# Minibinder edits against an Opitutaceae hemerythrin family protein

Target, a hemerythrin family protein from Opitutaceae: MLQWSSQYETGVPLVDTQHKVLFEHINKLEAMTHSSHIPAGDVDRLVHFLEGYVVNHFKFEEQCMNRYHCPSHEENIQAHAAFLAAFGKLKVEYQVQGPTAAFLQKLHTAASSWIHQHILKVDIRLKTVVPKT

Starting binder: QREAEEMFETFLRAMAQFVQYDGGGDPEEEIEKNLKFFKEFFKEEFSEEFLDKIVEAMKRYLRRLL

Modelled complex:
Amino acid sequence: MLQWSSQYETGVPLVDTQHKVLFEHINKLEAMTHSSHIPAGDVDRLVHFLEGYVVNHFKFEEQCMNRYHCPSHEENIQAHAAFLAAFGKLKVEYQVQGPTAAFLQKLHTAASSWIHQHILKVDIRLKTVVPKT
Amino acid sequence: QREAEEMFETFLRAMAQFVQYDGGGDPEEEIEKNLKFFKEFFKEEFSEEFLDKIVEAMKRYLRRLL
Repeated sequence: MLQWSSQYETGVPLVDTQHKVLFEHINKLEAMTHSSHIPAGDVDRLVHFLEGYVVNHFKFEEQCMNRYHCPSHEENIQAHAAFLAAFGKLKVEYQVQGPTAAFLQKLHTAASSWIHQHILKVDIRLKTVVPKT
Repeated sequence: QREAEEMFETFLRAMAQFVQYDGGGDPEEEIEKNLKFFKEFFKEEFSEEFLDKIVEAMKRYLRRLL
């Protein structure tokens, strides 16, 4: 279960808000992996939400890094593209096989591991370039 | 100019997505904090008068979603 703390703060309020929302939805996904029965409609809504939310979040974050001249800007673009490619493969699996327990576990494991490491290694560099208020 | 307008859209979409979540926190507080940041972020590109108008329009829209 992901727990938000000040260690993840980038200093851009909306980016930090978006990261908190992502933690909450990844934690909802974790809860689904422990359930004995999960309605397919709930899984579909969560997958669609995560896809739309992540794309907009990545775009906004990259825009911020560009404007602040963040040193991790290019690394962030490449990391985001790699994540979207991996998510696309999982989405194809989901479209073919439906909301299996294996799919939910793969998505949760990939997302939770990635978001934690990505924020702490790449996004946190925004903190060095965002003016303190 | 076009890049700034795209960022306005991305920002507003992100705020709308947040406001519509049952995620906890105070949505009014988050709206005010993020709009204050928005003005500061663009203050060298646009007049304060223009930014005030945009922020007020965004604020009205977001509050209707609450």

All structures and outcomes here were computed from models of the interface, and none was measured.

## Q17L + F37L + F41K

The Q17L + F37L + F41K mutant was predicted to bind far more weakly than the starting design, the first incumbent. Binder Q17 had rested against target Y53, while F37 and F41 in the binder's second helix covered target V12, P13, R67 and Y68. The mutant could not be placed reliably, leaving its contacts unknown.

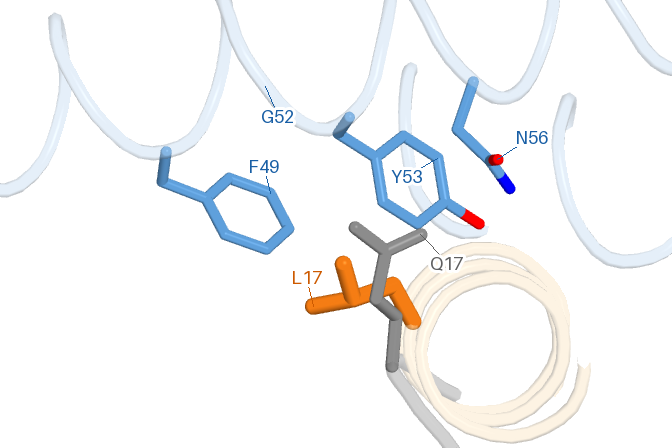
Q17L laid onto the earlier pose near target F49, G52, Y53 and N56, with the old side chain gray, the new orange and target residues blue. Throughout, dashed lines are the polar contacts of just the one model drawn; the discussion ignores those that don't recur across predictions.

## E6D + F11L + F42T

With E6D + F11L + F42T, predicted binding was much weaker. In the binder's first helix, L11 kept target L14 but lost F60, and D6 only grazed target Q63, as before. Binder T42 nearly lost contact with target R67. Shrinking both aromatic side chains may have loosened the fit.

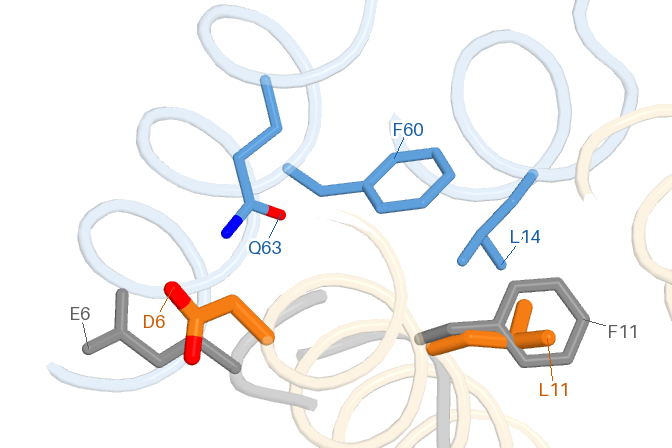
F11L and E6D with target L14, F60 and Q63.

## E30R

E30R gave a far poorer predicted binder. This second-helix position traded a hydrogen bond to target T17 for a salt bridge with target E24, and binder A14 lost target Q18. Those changes do not readily explain so large a drop.

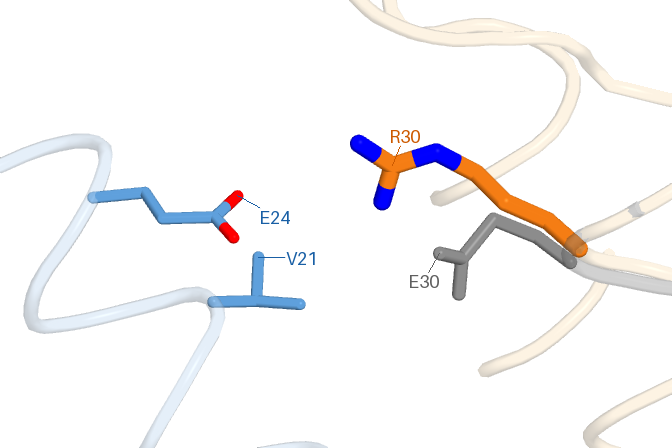
E30R with target V21 and E24, the old binder laid onto the new pose.

## M15L

The M15L mutant was predicted to bind more weakly. The binder's methionine had leaned on target L14, whereas leucine only brushed target T17. The shorter, branched side chain probably lacked the reach for that hydrophobic contact.

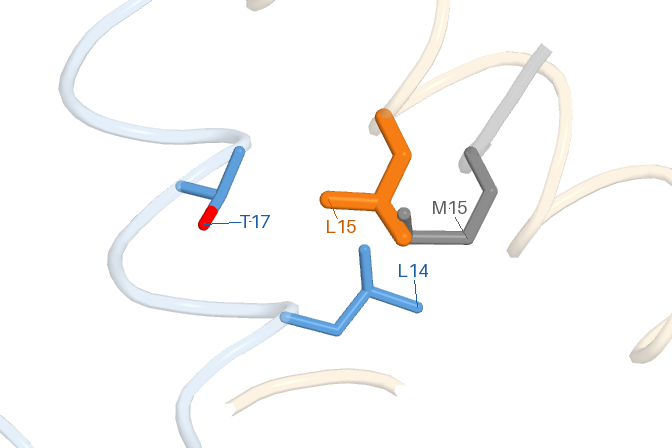
M15L with target L14 and T17.

## T10F + R13N + F41K

T10F + R13N + F41K weakened predicted binding greatly. Binder T10 and R13 had been hydrogen-bonded to target N56, with T10 also against K59 and F60. No dependable pose emerged, so the effects of these edits and of the lysine could not be separated.

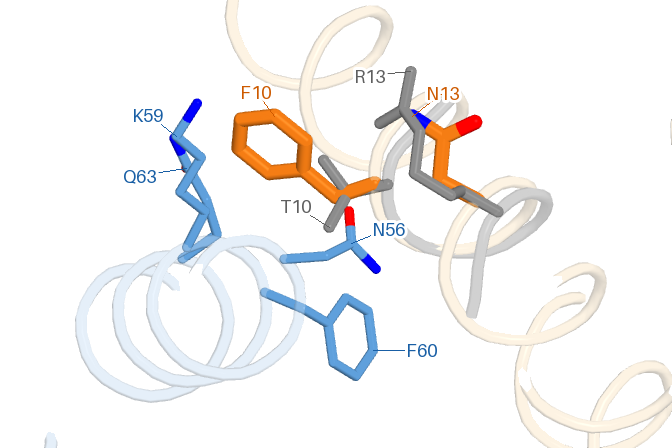
T10F and R13N with target N56, K59, F60 and Q63.

## E3R + A4R + E45L

E3R + A4R + E45L produced a much poorer predicted binder. Its placement was uncertain. The edits removed binder E3's hydrogen bond to target N66 and E45's salt bridge with target R67; A4 had made no lasting contact. A more positive binder surface may have suited that arginine poorly.

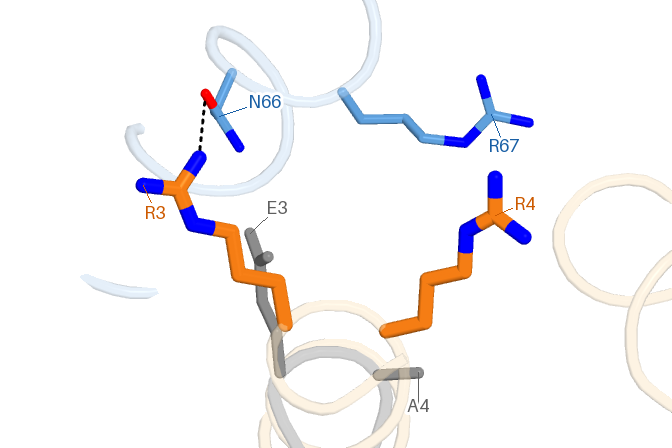
E3R and A4R with target N66 and R67.

## N34H

The N34H mutant was predicted to bind more tightly and became the incumbent. Histidine in the binder's second helix stayed against target P13 and L14, but hydrogen-bonded to T17 instead of L14's backbone. Binder E30 lost its bond to that threonine, while T10 gained one to target Q63. A ring that is both flat and polar plausibly suited this mixed surface.

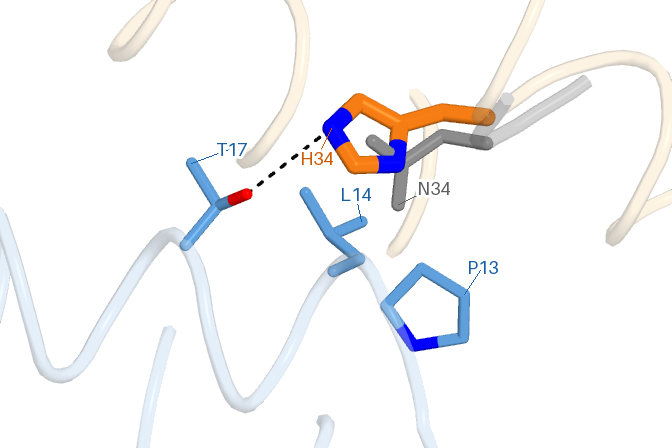
N34H with target P13, L14 and T17.

## M15Q + Y21K + F41K

M15Q + Y21K + F41K was a far poorer predicted binder than the new incumbent. Binder Y21 had lain across target V21, E24 and H25, hydrogen-bonding to E24. All the edits replaced largely nonpolar surface with polar or charged groups, a possible cause, but the pose was too uncertain to interpret.

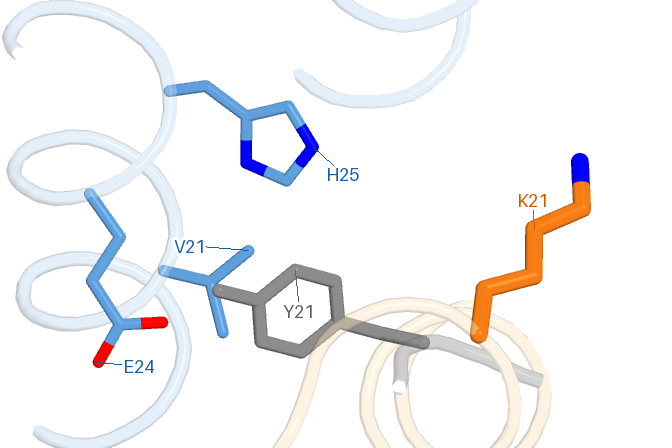
Y21K laid onto the earlier pose near target V21, E24 and H25.

## E30D

After E30D, predicted binding fell sharply. Binder E30 by now only skimmed target T17, and the shorter aspartate made no persistent contact. So small a change at the interface left the result unexplained.

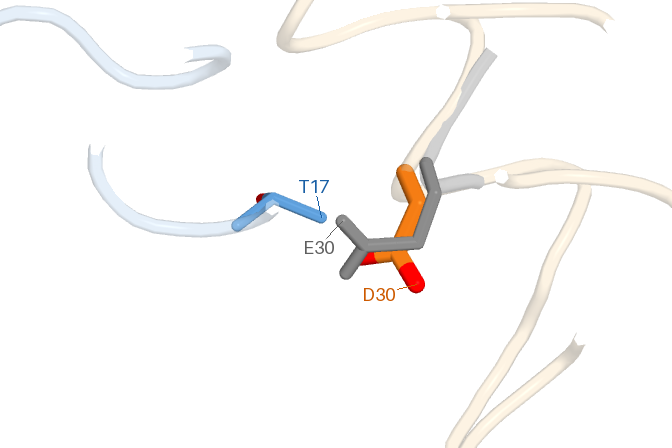
E30D with target T17.

## E3L + T10I + R13Y

The E3L + T10I + R13Y mutant was predicted to bind more weakly. Binder L3 reached target Q63 and Y13 added target Y53, but the hydrogen bonds from position 10 to target N56 and Q63 disappeared. Binder M7 and F42 also drew away from target R67. The new contacts apparently did not repay the losses.

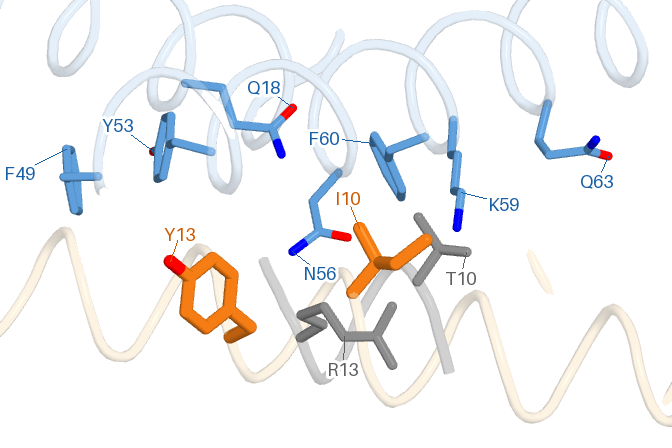
T10I and R13Y with target Q18, F49, Y53, N56, K59, F60 and Q63.

## T10N

T10N made a much poorer predicted binder. Asparagine kept the hydrogen bond to target Q63, but lost the backbone-mediated bond to N56 and the contacts with K59 and F60. Threonine's compact shape, offering both a methyl and a hydroxyl, probably fitted this partly nonpolar spot better.

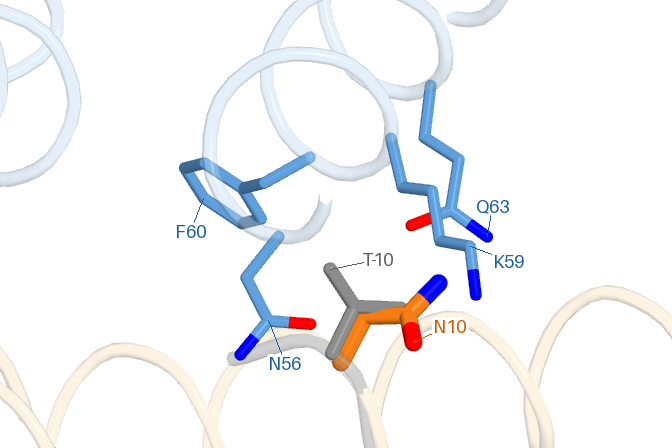
T10N with target N56, K59, F60 and Q63.

## A14M

A14M was predicted to bind more tightly and took over as incumbent. The binder's alanine had touched only target L14; methionine extended from the first helix to target Q18, Y53, N56 and H57. Its long, flexible side chain likely filled vacant space. The gain came even though binder T10 lost its hydrogen bonds and R13 ended up near the similarly charged target K59.

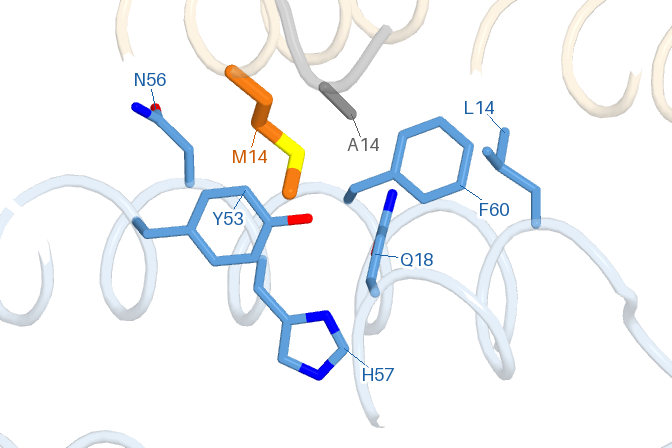
A14M with target L14, Q18, Y53, N56, H57 and F60.

## F18I + G23V + F37L

F18I + G23V + F37L yielded a better predicted binder, and all three edits were carried forward. Binder I18 kept target V21 and added F49 and Y53, while L37 retained target P13, L14 and T17. V23, in a binder loop, stayed clear of the target. Wider hydrophobic contact at position 18 may have helped, though no edit was tested alone.

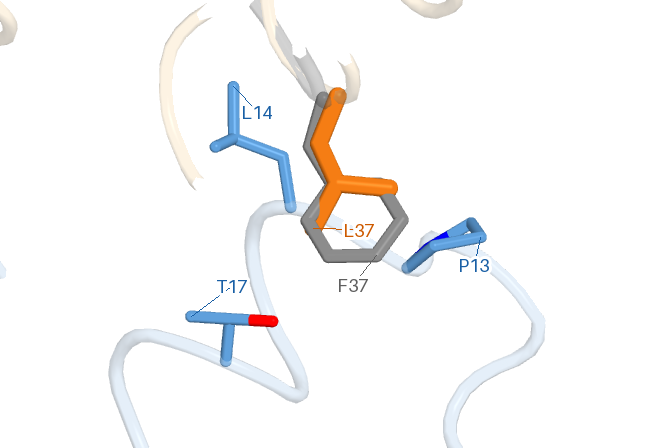
F37L with target P13, L14 and T17.

## E6H + M7S + F41W

With E6H + M7S + F41W, the design was predicted to bind more weakly. Binder H6 lost the glutamate's hydrogen bond to target Q63; S7 formed one but gave up target C64. Binder W41 gained target P13 and V130 while leaving C64 and R67. Uncovering the area around C64 may have been the cost.

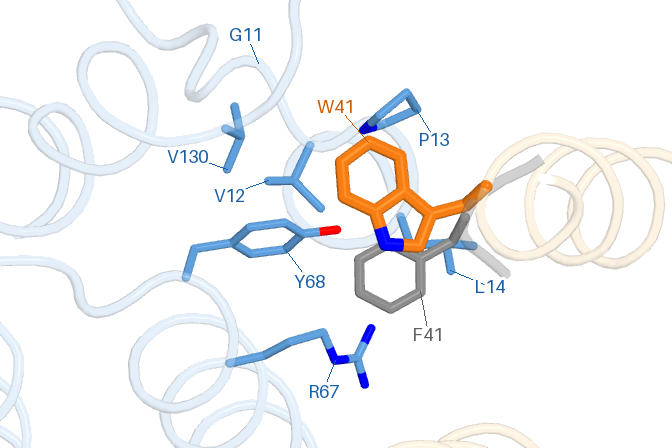
F41W with target G11, V12, P13, L14, R67, Y68 and V130.

## M7L + Q17L + F41K

M7L + Q17L + F41K led to far weaker predicted binding. Binder L7 lost target C64, and L17 could not make glutamine's hydrogen bonds to target N56 and the G52 backbone. Binder K41 hydrogen-bonded to target Y68 but lost L14, C64 and R67. Every mutant containing F41K fared much worse, suggesting that this largely hydrophobic site disfavored lysine, although the edit was never isolated.

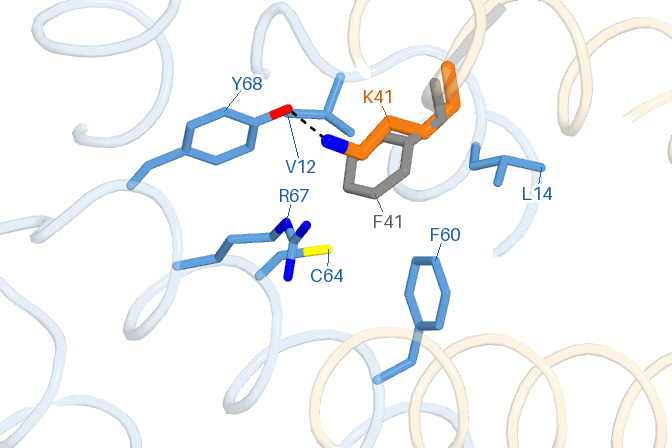
F41K with target V12, L14, F60, C64, R67 and Y68.

## F38L

F38L left predicted binding about the same, and the incumbent stayed. Leucine in the binder's second helix settled against target L14, which phenylalanine had only grazed. Either hydrophobic side chain seemed acceptable.

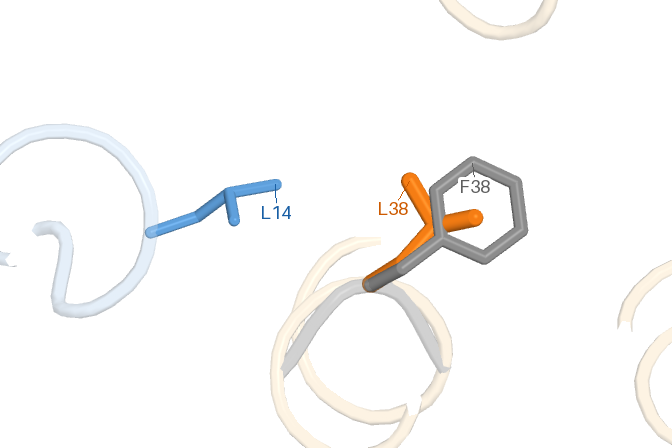
F38L with target L14.

## Final design and what the predictions favor

The best design carried A14M + F18I + G23V + N34H + F37L and was predicted to bind far more tightly than the start, with a confidently modelled interface.

Final binder: QREAEEMFETFLRMMAQIVQYDVGGDPEEEIEKHLKLFKEFFKEEFSEEFLDKIVEAMKRYLRRLL

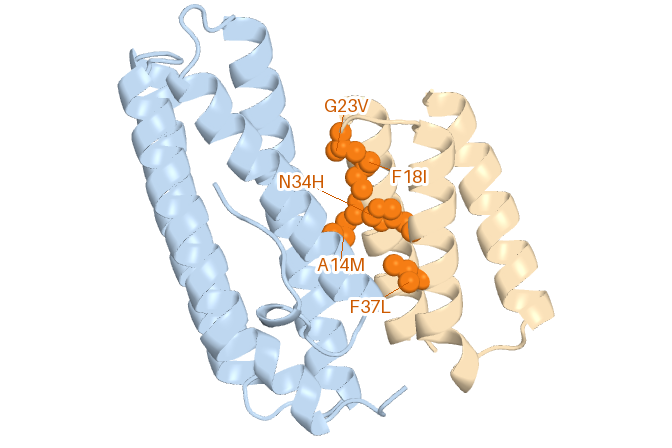
The final complex, with the target pale blue, the binder pale orange and side chains that differ from the start as orange spheres.

Along the binder's first helix, the predictions favor a long, flexible side chain at 14, reaching target Y53 and H57, and a compact threonine at 10, beside target N56 and F60. Both preferences rest on single edits, as does methionine over leucine at 15. With less direct support, they favor M7 against target C64, F11 against target L14, hydrogen-bonding Q17 by target G52 and N56, and hydrophobic I18 and aromatic Y21 around target F49.

In the second helix, they favor histidine at 34 beside target T17, a nonpolar residue at 37 over target P13 and L14, and phenylalanine at 41 between target V12, C64 and Y68. Binder F42 and acidic E45 complete the interface at target R67.

They argue against asparagine at 10, against arginine or aspartate at 30 despite that position's slight contact, and, from combined edits only, against lysine at 41 or added positive charge near target R67.